# Design review: a minibinder against a Bryobacterales YbjN domain-containing protein

The target was a YbjN domain-containing protein from Bryobacterales, possibly a single domain of it.

Target sequence: MTPIETPTIAQIEELLAQNGYEVAELDGNVLRVKDVETSITFQAVLQGNVLYMTVNLTTVPAEAITADLMRLMLAHDNGISTSAFQLYDAGSGRTAVTLNNFCTLQNMGAEDQDDILSLAGYLMADLMEARDLLEAKLKG

Starting binder sequence: SSYDLIGVIAFLESQAGKGMSFEEVLDIIANLLKKTDDDEDVEFAILVAVKIVKKYGYENLSDKNKESYEAMKQKAKDKGMEELLKELENQ

Predicted complex (target, then binder):
């Protein structure tokens, strides 16, 4: 039986840094990741063998999060591919709208490296689409 | 652009007491708070930290976690959030 060695945050940091991201360690399990080309910033959280990526899209007054907007965020044809919206109570009558995704890792082999880079790429593509969706609904 | 930690703090809250212990989440949030002076990040971090401490019980915190929590509260007070903090703790 081969022991499973989970990837480390340092291995993930090094991979991202080699692939066009600026990376800062915010904690032993949390990275701040910036795509150099686009200046898009998101965070990655490693918990065991699961790598989560998350970005705050906007924080708005809670009343701006209407039923029509929530329906759009859940609609199968809203243009969001693999990521999920989440709403959080941000205090002071405000709601944070985040976009989130994850992958599972084994050993930082070639498949894991591809999965990490794909996760970041999918999140960024979904973020661009999500911004357009929210801009249309929140600017009214 | 600002340090935008709201998403990661919200994620950590969702894992507290499930995929991560309350103490682990509190420690990570405290470390994140050392990296930011953004008012929005600090306000949200303290909102989450107070909720975690209420669920876990202040008396159940380790000495390290108590120190971390008190440091987070002091940072919020330094940014003028003392009234908010009192409201959160008294809910």
């Amino acid at each position: 039986m081969t022991p499973i060695e989970t990837p480390t945050i340092a291995q993930i940091e090094e991979l991202l840094a080699q692939n066009g991201y600026e990376v800062a360690e915010l904690d032993g399990n949390v990275l701040r990741v910036k795509d150099v080309e686009t200046s898009i910033t998101f965070q990655a959280v490693l918990q065991g063998n699961v790598l989560y990526m998350t970005v705050n899209l906007t924080t708005v007054p809670a009343e701006a999060i209407t039923a029509d907007l929530m329906r759009l965020m859940l609609a199968h044809d809203n243009g969001i591919s693999t990521s999920a919206f989440q709403l959080y109570d941000a205090g002071s009558g405000r709601t944070a709208v985040t976009l989130n995704n994850f992958c599972t890792l084994q050993n930082m082999g070639a498949e894991d490296q591809d999965d990490i880079l794909s996760l970041a790429g999918y999140l960024m593509a979904d973020l661009m689409e999500a911004r357009d969706l929210l801009e249309a609904k929140l600017k009214g | 652009s600002s340090y935008d930690l709201i998403g990661v703090i919200a994620f950590l809250e969702s894992q507290a007491g499930k995929g991560m212990s309350f103490e682990e989440v509190l420690d990570i949030i405290a470390n994140l708070l050392k990296k930011t002076d953004d008012d929005e990040d600090v306000e949200f971090a303290i909102l989450v930290a107070v909720k975690i401490v209420k669920k876990y019980g202040y008396e159940n915190l380790s000495d390290k976690n108590k120190e971390s929590y008190e440091a987070m509260k002091q940072k919020a007070k330094d940014k003028g959030m003392e009234e908010l903090l009192k409201e959160l703790e008294n809910q």

Every structure and outcome here was computed, and none was confirmed by experiment.

## Round 1: Leu32Tyr

For predicted binding to the target, Leu32Tyr was very harmful. Leu32, in the binder's second helix, had packed against Leu26 and Val30 of the target. With tyrosine there, the binder could not be placed reliably. Those two aliphatic target residues probably suited a compact hydrophobic partner better than a long ring ending in a hydroxyl. Leu32 stayed.

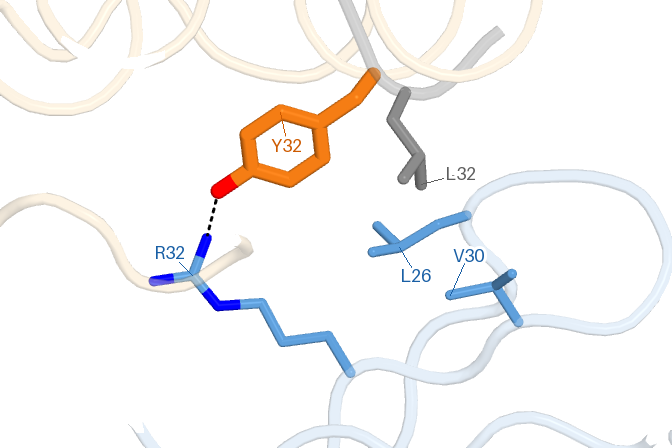
Leu32Tyr beside target Leu26, Val30 and Arg32, with the old side chain gray, the new one orange and target residues blue. In every panel, a dashed line is a polar contact in that particular model; the discussion ignores those that don't recur across predictions.

## Round 2: Asn31Tyr

With Asn31Tyr in place, the target was predicted to be engaged far worse than by the best design so far, still the starting sequence. Asn31, also in the second helix, had rested against target Asp27 and hydrogen-bonded to it. The mutant gave no dependable complex. A short amide can donate a hydrogen bond to a nearby carboxylate, whereas tyrosine's donor probably sat too far out.

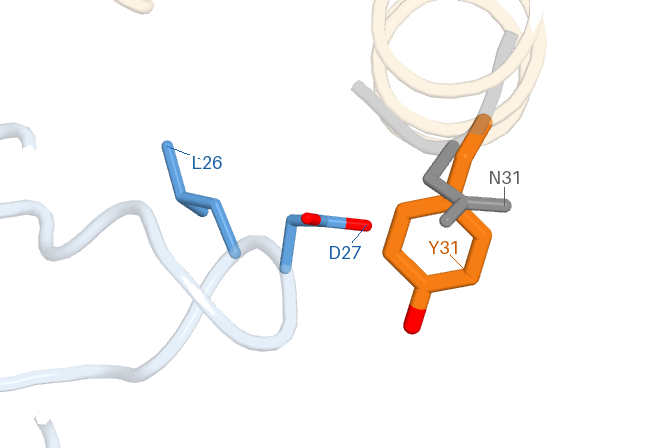
Asn31Tyr with target Leu26 and Asp27.

## Round 3: Gly7Asp + Met20Leu

Gly7Asp + Met20Leu was classed as strongly affinity-reducing in the prediction. Gly7, in the binder's first helix, had grazed target Thr54, Asn56 and Thr98, while Met20, in the following loop, had leaned on target Gln47. No trustworthy binding mode emerged. Aspartate may have forced bulk and charge into a space that only glycine fitted, but the two mutations were not separated.

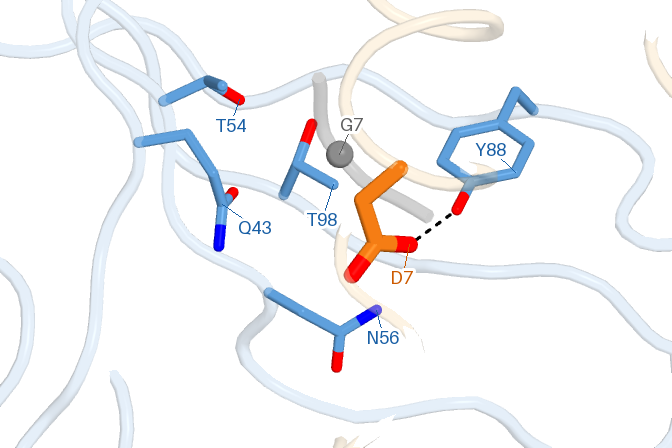
Gly7Asp with target Gln43, Thr54, Asn56, Tyr88 and Thr98.

## Round 4: Ile28Tyr

The Ile28Tyr variant looked like a worse binder than the best design so far, as modelled. Ile28, in the second helix, had packed against target Asp27. Tyrosine kept that contact and reached target Val30, which binder Val8 now also touched. However, binder Asn31 lost both its hydrogen bond and its packing with Asp27. The ring seemed to have gained contact at the expense of a more valuable polar interaction, and it was dropped.

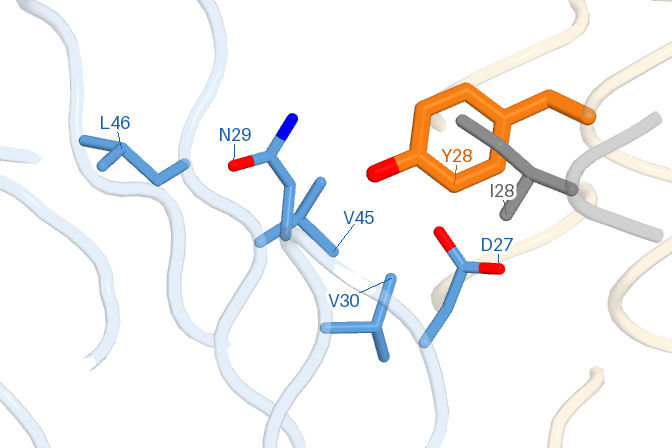
Ile28Tyr with target Asp27, Asn29, Val30, Val45 and Leu46.

## Round 5: Leu47Phe

For binding to the target, Leu47Phe was predicted to be beneficial. Leu47, in the binder's third helix, had only brushed target Asp89, Ala90 and Gly91, whereas phenylalanine packed against all three. Alanine and glycine leave the backbone exposed, and a broad, flat ring probably covered that surface where leucine fell short. This variant became the best design so far, and Phe47 was carried forward.

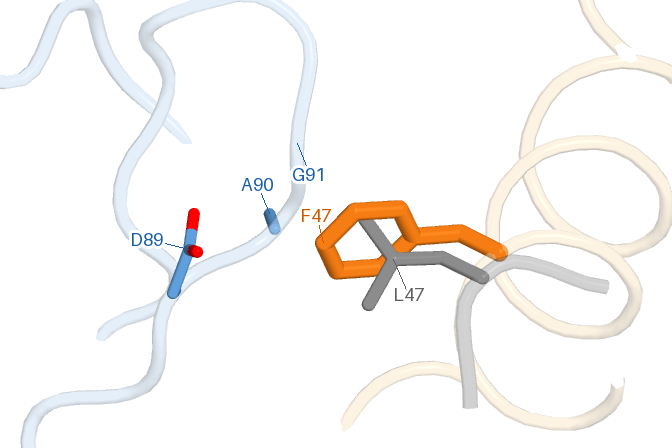
Leu47Phe with target Asp89, Ala90 and Gly91.

## Round 6: Gly19Gln + Lys51Tyr

With Gly19Gln + Lys51Tyr in place, modelled engagement of the target was much worse than for the best design so far. Binder Gly19, in a loop, had made a backbone hydrogen bond to target Gln47, and Lys51, in the third helix, had been at the edge of contact with target Asp89. The variant's position on the target was uncertain. The loop may have needed glycine's backbone freedom, or the positive charge near Asp89 may have mattered.

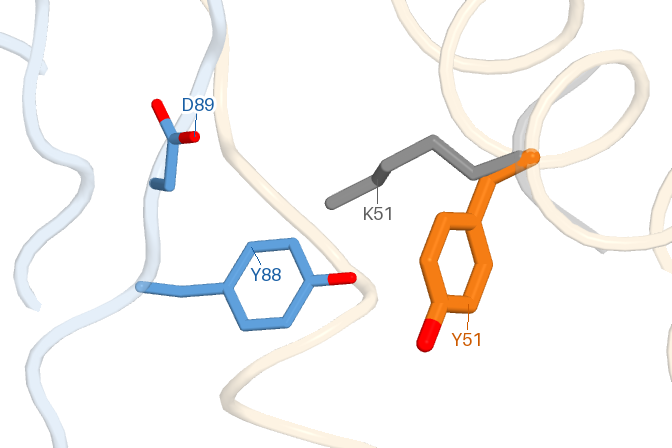
Lys51Tyr with target Tyr88 and Asp89, the variant laid onto the earlier design's pose.

## Round 7: Phe11Ser + Glu43Gln

The prediction put Phe11Ser + Glu43Gln down as sharply affinity-reducing. Phe11, in the binder's first helix, had packed against target Val45 and Tyr52, but serine merely skimmed target Tyr88. Glu43, in the third helix, had formed a salt bridge with target Arg94 and a hydrogen bond with target Ser92, and the neutral glutamine kept only a faint touch on Ser92. Binder Ile6 also came away from target Asn56. Hydrophobic packing and a charge pair vanished together, so either could have driven the loss.

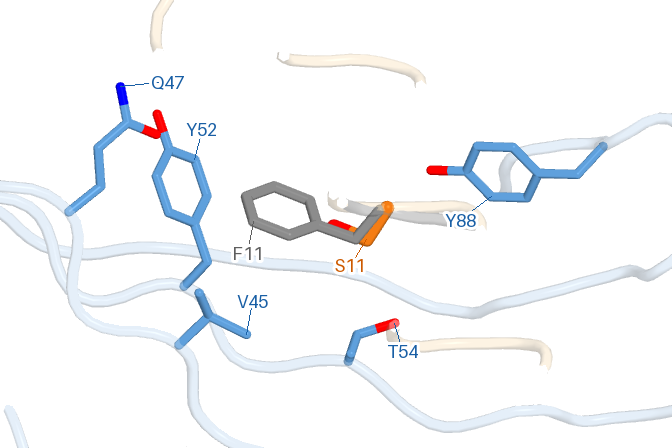
Phe11Ser with target Val45, Gln47, Tyr52, Thr54 and Tyr88.

## Round 8: Val8Trp + Asn31Lys

The Val8Trp + Asn31Lys variant looked, in the prediction, like a far worse binder than the best design so far. Val8, in the first helix, had sat against target Gln43 and Thr54, and binder Asn31 had been bonded to target Asp27. No reliable arrangement was found for the variant. Tryptophan may have been too large for valine's place, and lysine, although opposite in charge to Asp27, may have been too long to replace the amide.

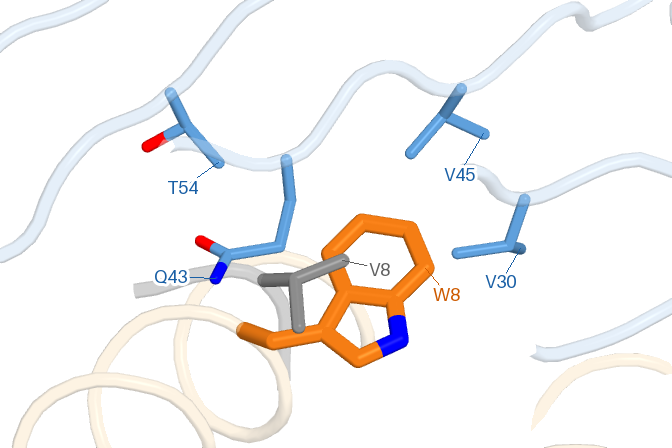
Val8Trp with target Val30, Gln43, Val45 and Thr54.

## Round 9: Phe11Leu

For predicted binding, Phe11Leu was inconsequential. Leucine preserved the packing against target Val45 and Tyr52 and added target Thr54. This suggested that the site needed a reasonably large hydrophobic side chain, though not necessarily an aromatic one. The added contact brought no evident advantage, and Phe11 stayed.

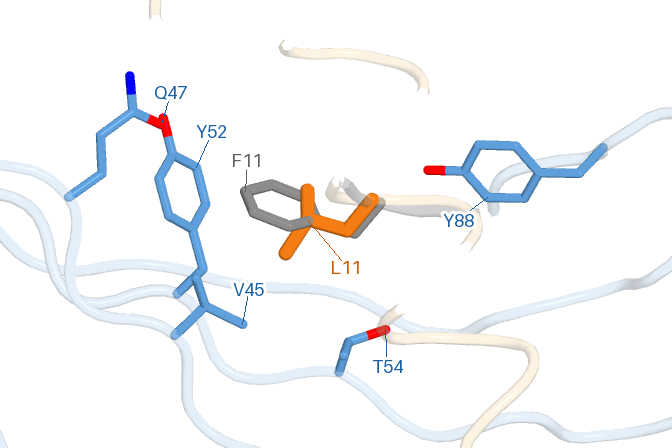
Phe11Leu with target Val45, Gln47, Tyr52, Thr54 and Tyr88.

## Round 10: Asp4Asn + Ala10His

With Asp4Asn + Ala10His in place, the target was expected to be engaged less well than by the best design so far. At position 4, in the binder's N-terminal loop, asparagine retained aspartate's hydrogen bond and packing with target Asn56 but lost the backbone hydrogen bond to target Gln43. His10, in the first helix, lay against target Tyr88 as alanine had. Binder Ile6 gained contact with target Ala96, and binder Val8 with target Val30 and Val45. The extra packing did not rescue the pair, and neither mutation could be singled out.

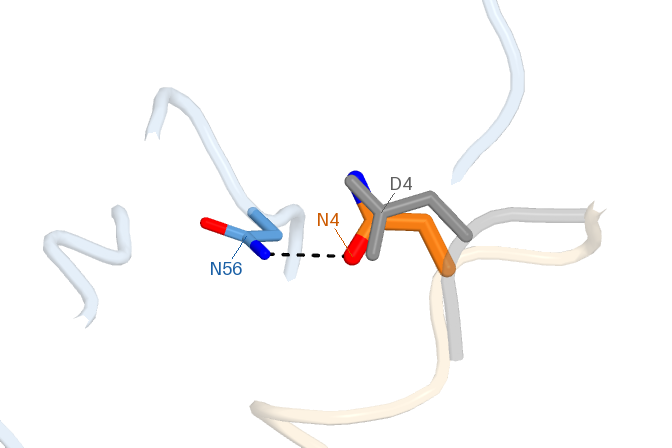
Asp4Asn with target Asn56.

## Round 11: Ser68Leu

Ser68Leu came out as affinity-neutral in the prediction. Position 68, in the binder's fourth helix, made no lasting contact with the target as either serine or leucine. The added hydrophobic surface apparently had nothing on the target to cover, and the mutation was not kept.

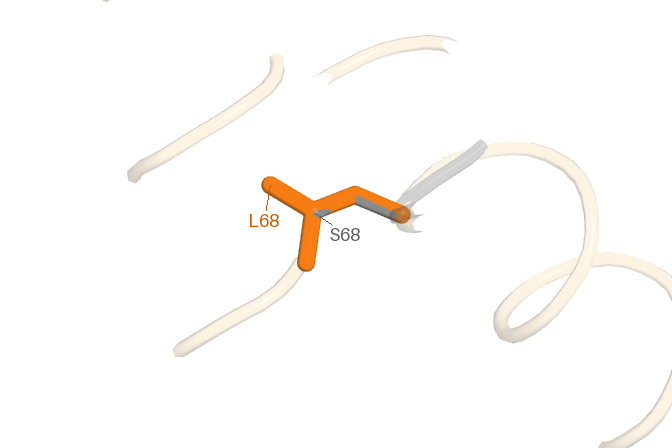
Ser68Leu, with no target residue close enough to be drawn.

## Round 12: Phe11Leu + Asn31Tyr

The Phe11Leu + Asn31Tyr variant looked like a much weaker predicted binder than the best design so far. Leu11 still packed against target Val45 and Tyr52, and binder Val8 picked up target Val30. Tyr31 lay against target Asp27 but did not make asparagine's hydrogen bond. Since Phe11Leu alone had been neutral and Asn31Tyr alone very harmful, the tyrosine was the likely cause. As in round 4, packing near Asp27 did not appear to replace that bond.

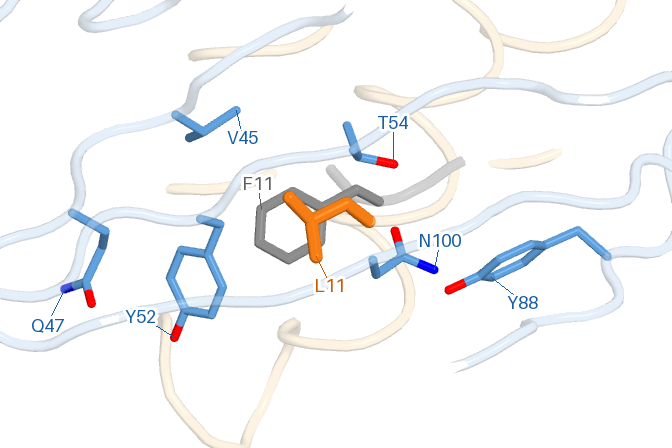
Phe11Leu with target Val45, Gln47, Tyr52, Thr54, Tyr88 and Asn100.

## Round 13: Val8Trp + Phe11Arg

For binding to the target, Val8Trp + Phe11Arg was computed to be severely harmful. Binder Val8 had packed against target Gln43 and Thr54, and Phe11 against target Val45 and Tyr52. Replacing both left no credible docked structure. Bulk at position 8 and charge at the hydrophobic position 11 were both plausible causes. Both Trp8 variants had now fared very badly, although each carried a second mutation.

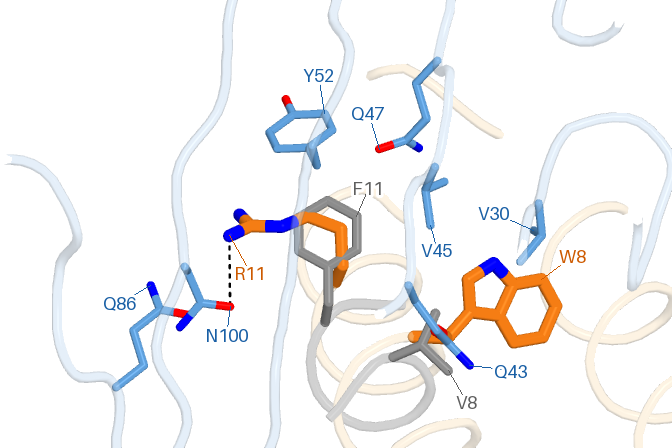
Phe11Arg and Val8Trp with target Val30, Gln43, Val45, Gln47, Tyr52, Gln86 and Asn100.

## Round 14: Ala10His + Phe11Val

With Ala10His + Phe11Val in place, predicted engagement of the target fell below that of the best design so far. His10 kept alanine's contact with target Tyr88, and Val11 touched target Val45, Tyr52 and Thr54, as leucine had in round 9. Binder Gln15 gained a hydrogen bond and packing with target Tyr52, and binder Val8 reached target Val30. These contacts did not explain the decline. Histidine was a suspect, having also appeared in round 10, but valine may have filled its site less well than leucine.

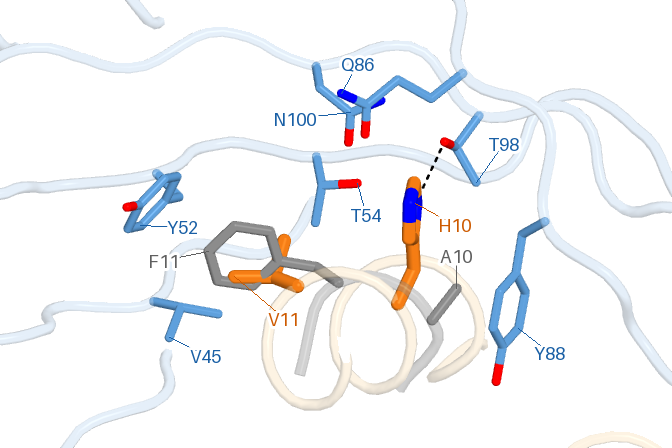
Phe11Val and Ala10His with target Val45, Tyr52, Thr54, Gln86, Tyr88, Thr98 and Asn100.

## Round 15: Ile28Leu + Glu40Gln

The predicted class for Ile28Leu + Glu40Gln was affinity-reducing. Leu28 kept isoleucine's contact with target Asp27 and added target Val30. Glu40, in the binder's third helix, had formed a salt bridge with target Arg94, whereas glutamine made no persistent contact. Losing the charge pair was the more obvious explanation, and echoed round 7, though a cost from leucine could not be excluded.

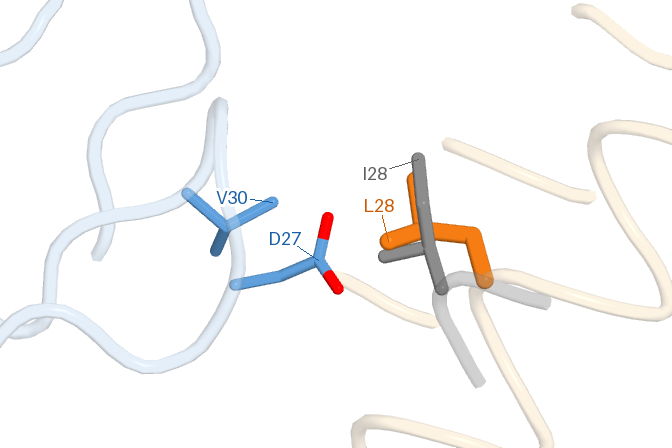
Ile28Leu with target Asp27 and Val30.

## Round 16: Glu13Tyr

The Glu13Tyr variant looked like neither a better nor a worse binder than the best design so far, as modelled. Although position 13 lay in the first helix, which carried much of the interface, neither side chain held a contact with the target. Unlike the ring introduced in round 5, this one apparently found no surface to settle on, and Glu13 remained.

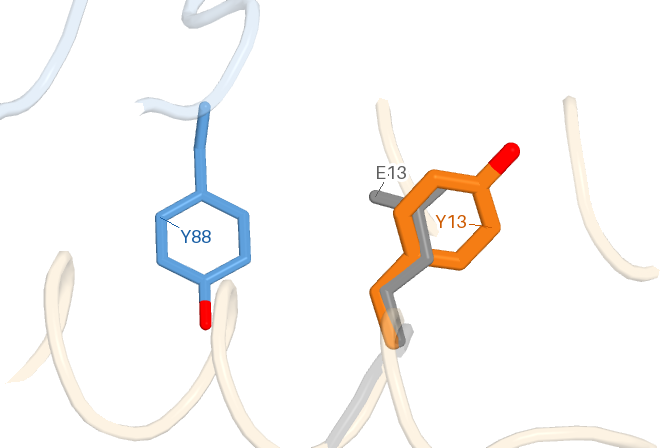
Glu13Tyr with target Tyr88.

## Round 17: Asp4Asn + Ile28Asp

For predicted binding to the target, Asp4Asn + Ile28Asp was harmful. Asn4 kept the hydrogen bonds to target Gln43 and Asn56 but no longer packed against Asn56, while binder Tyr3 gained contact with target Thr41. Asp28 replaced isoleucine's packing with a negative charge close to target Asp27. Repulsion between the carboxylates was a likely contributor, but Asp4Asn, shared with round 10, may also have had a cost.

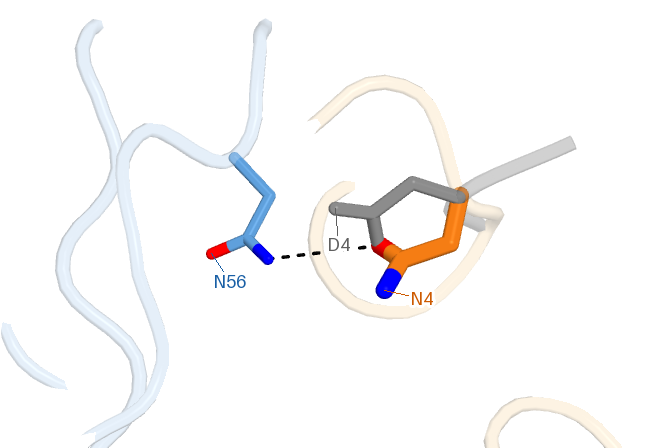
Asp4Asn with target Asn56.

## Round 18: Tyr3Glu + Phe22Lys

With Tyr3Glu + Phe22Lys in place, the target was predicted to be engaged better than by the best design so far. Tyr3, in the binder's N-terminal loop, had packed against target Arg32, whereas glutamate only lightly touched target Thr41 and Gln43. Position 22, in the second helix, had no stable target contact before or after.

The gains appeared at binder Ser2, which formed hydrogen bonds to the backbone of target Thr41, through its own backbone to target Gln43, and backbone to backbone with target Asn56. Removing the ring at position 3 may have let the terminus settle along the target's strands, although an indirect effect of Lys22 remained possible. Both mutations were carried forward.

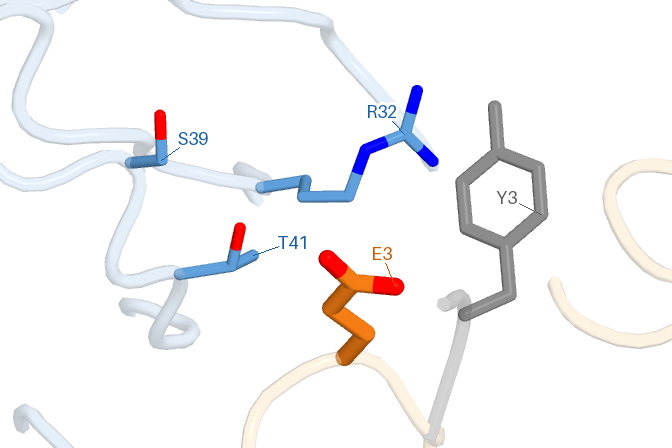
Tyr3Glu with target Arg32, Ser39 and Thr41.

## Round 19: Met20Glu + Glu24Lys

Met20Glu + Glu24Lys was classified as affinity-reducing in the prediction. Glu20 packed against target Gln47 as methionine had, and position 24, in the binder's second helix, stayed in marginal contact with target Asn29. The contacts therefore offered no explanation. The altered charges may have been unfavorable, and neither mutation was kept.

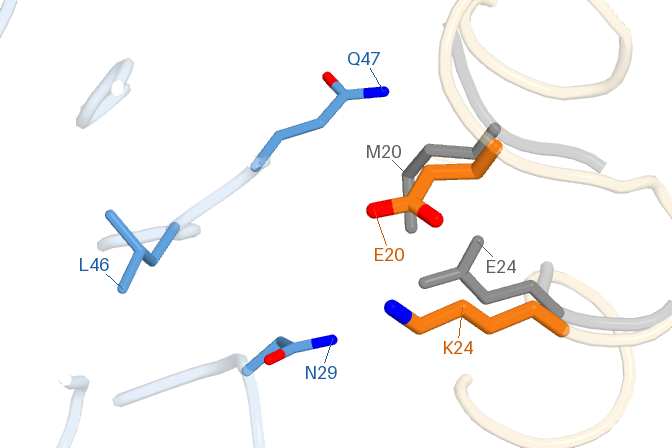
Met20Glu and Glu24Lys with target Asn29, Leu46 and Gln47.

## The best design

The best design overall came from round 18 and carried Tyr3Glu + Phe22Lys + Leu47Phe. It was predicted to bind far better than the starting design, with a confidently modelled interface.

Final binder sequence: SSEDLIGVIAFLESQAGKGMSKEEVLDIIANLLKKTDDDEDVEFAIFVAVKIVKKYGYENLSDKNKESYEAMKQKAKDKGMEELLKELENQ

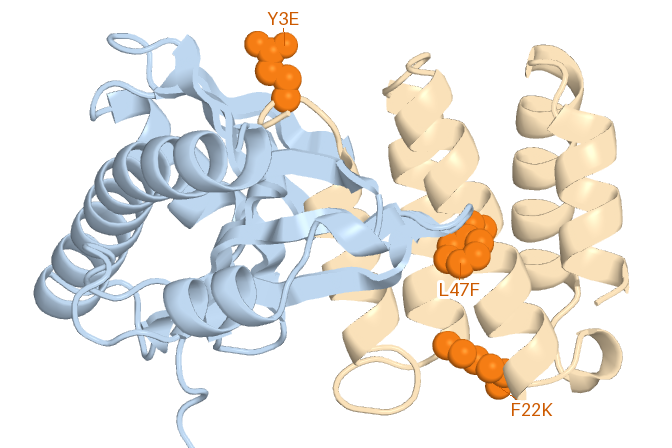
The whole final complex, with the target pale blue, the binder pale orange and the side chains that differ from the start as orange spheres.

## What the predictions favored for this target

The predictions favored a binder that covered the target's strands with fitted hydrophobic side chains and well-placed polar groups. At binder position 47, phenylalanine suited target Asp89, Ala90 and Gly91 better than leucine, with binder Phe44 also on Ala90. Position 11 took phenylalanine or leucine against target Val45 and Tyr52, and position 32 preferred leucine to tyrosine against target Leu26 and Val30. Small residues at positions 7, 8 and 10 and glycine at 19 looked safest, though these were changed only in pairs.

Among polar contacts, the best-supported choice was binder Asn31 bonded to target Asp27, with Ile28 alongside. The predictions also favored an N-terminal loop in which Ser2 and Asp4 bonded to target Gln43 and Asn56, with Ser2 also reaching target Thr41 and Arg131. Acidic side chains near target Arg94 appeared useful, with binder Glu43 supplying the final salt bridge.

The predictions argued against tyrosine at binder positions 28, 31 and 32. On the weaker evidence of paired mutations, they also discouraged tryptophan at 8, serine or arginine at 11, a negative charge beside target Asp27, and neutralizing Glu40 or Glu43. Larger side chains at positions 13 and 68, which did not engage the target, offered no predicted gain.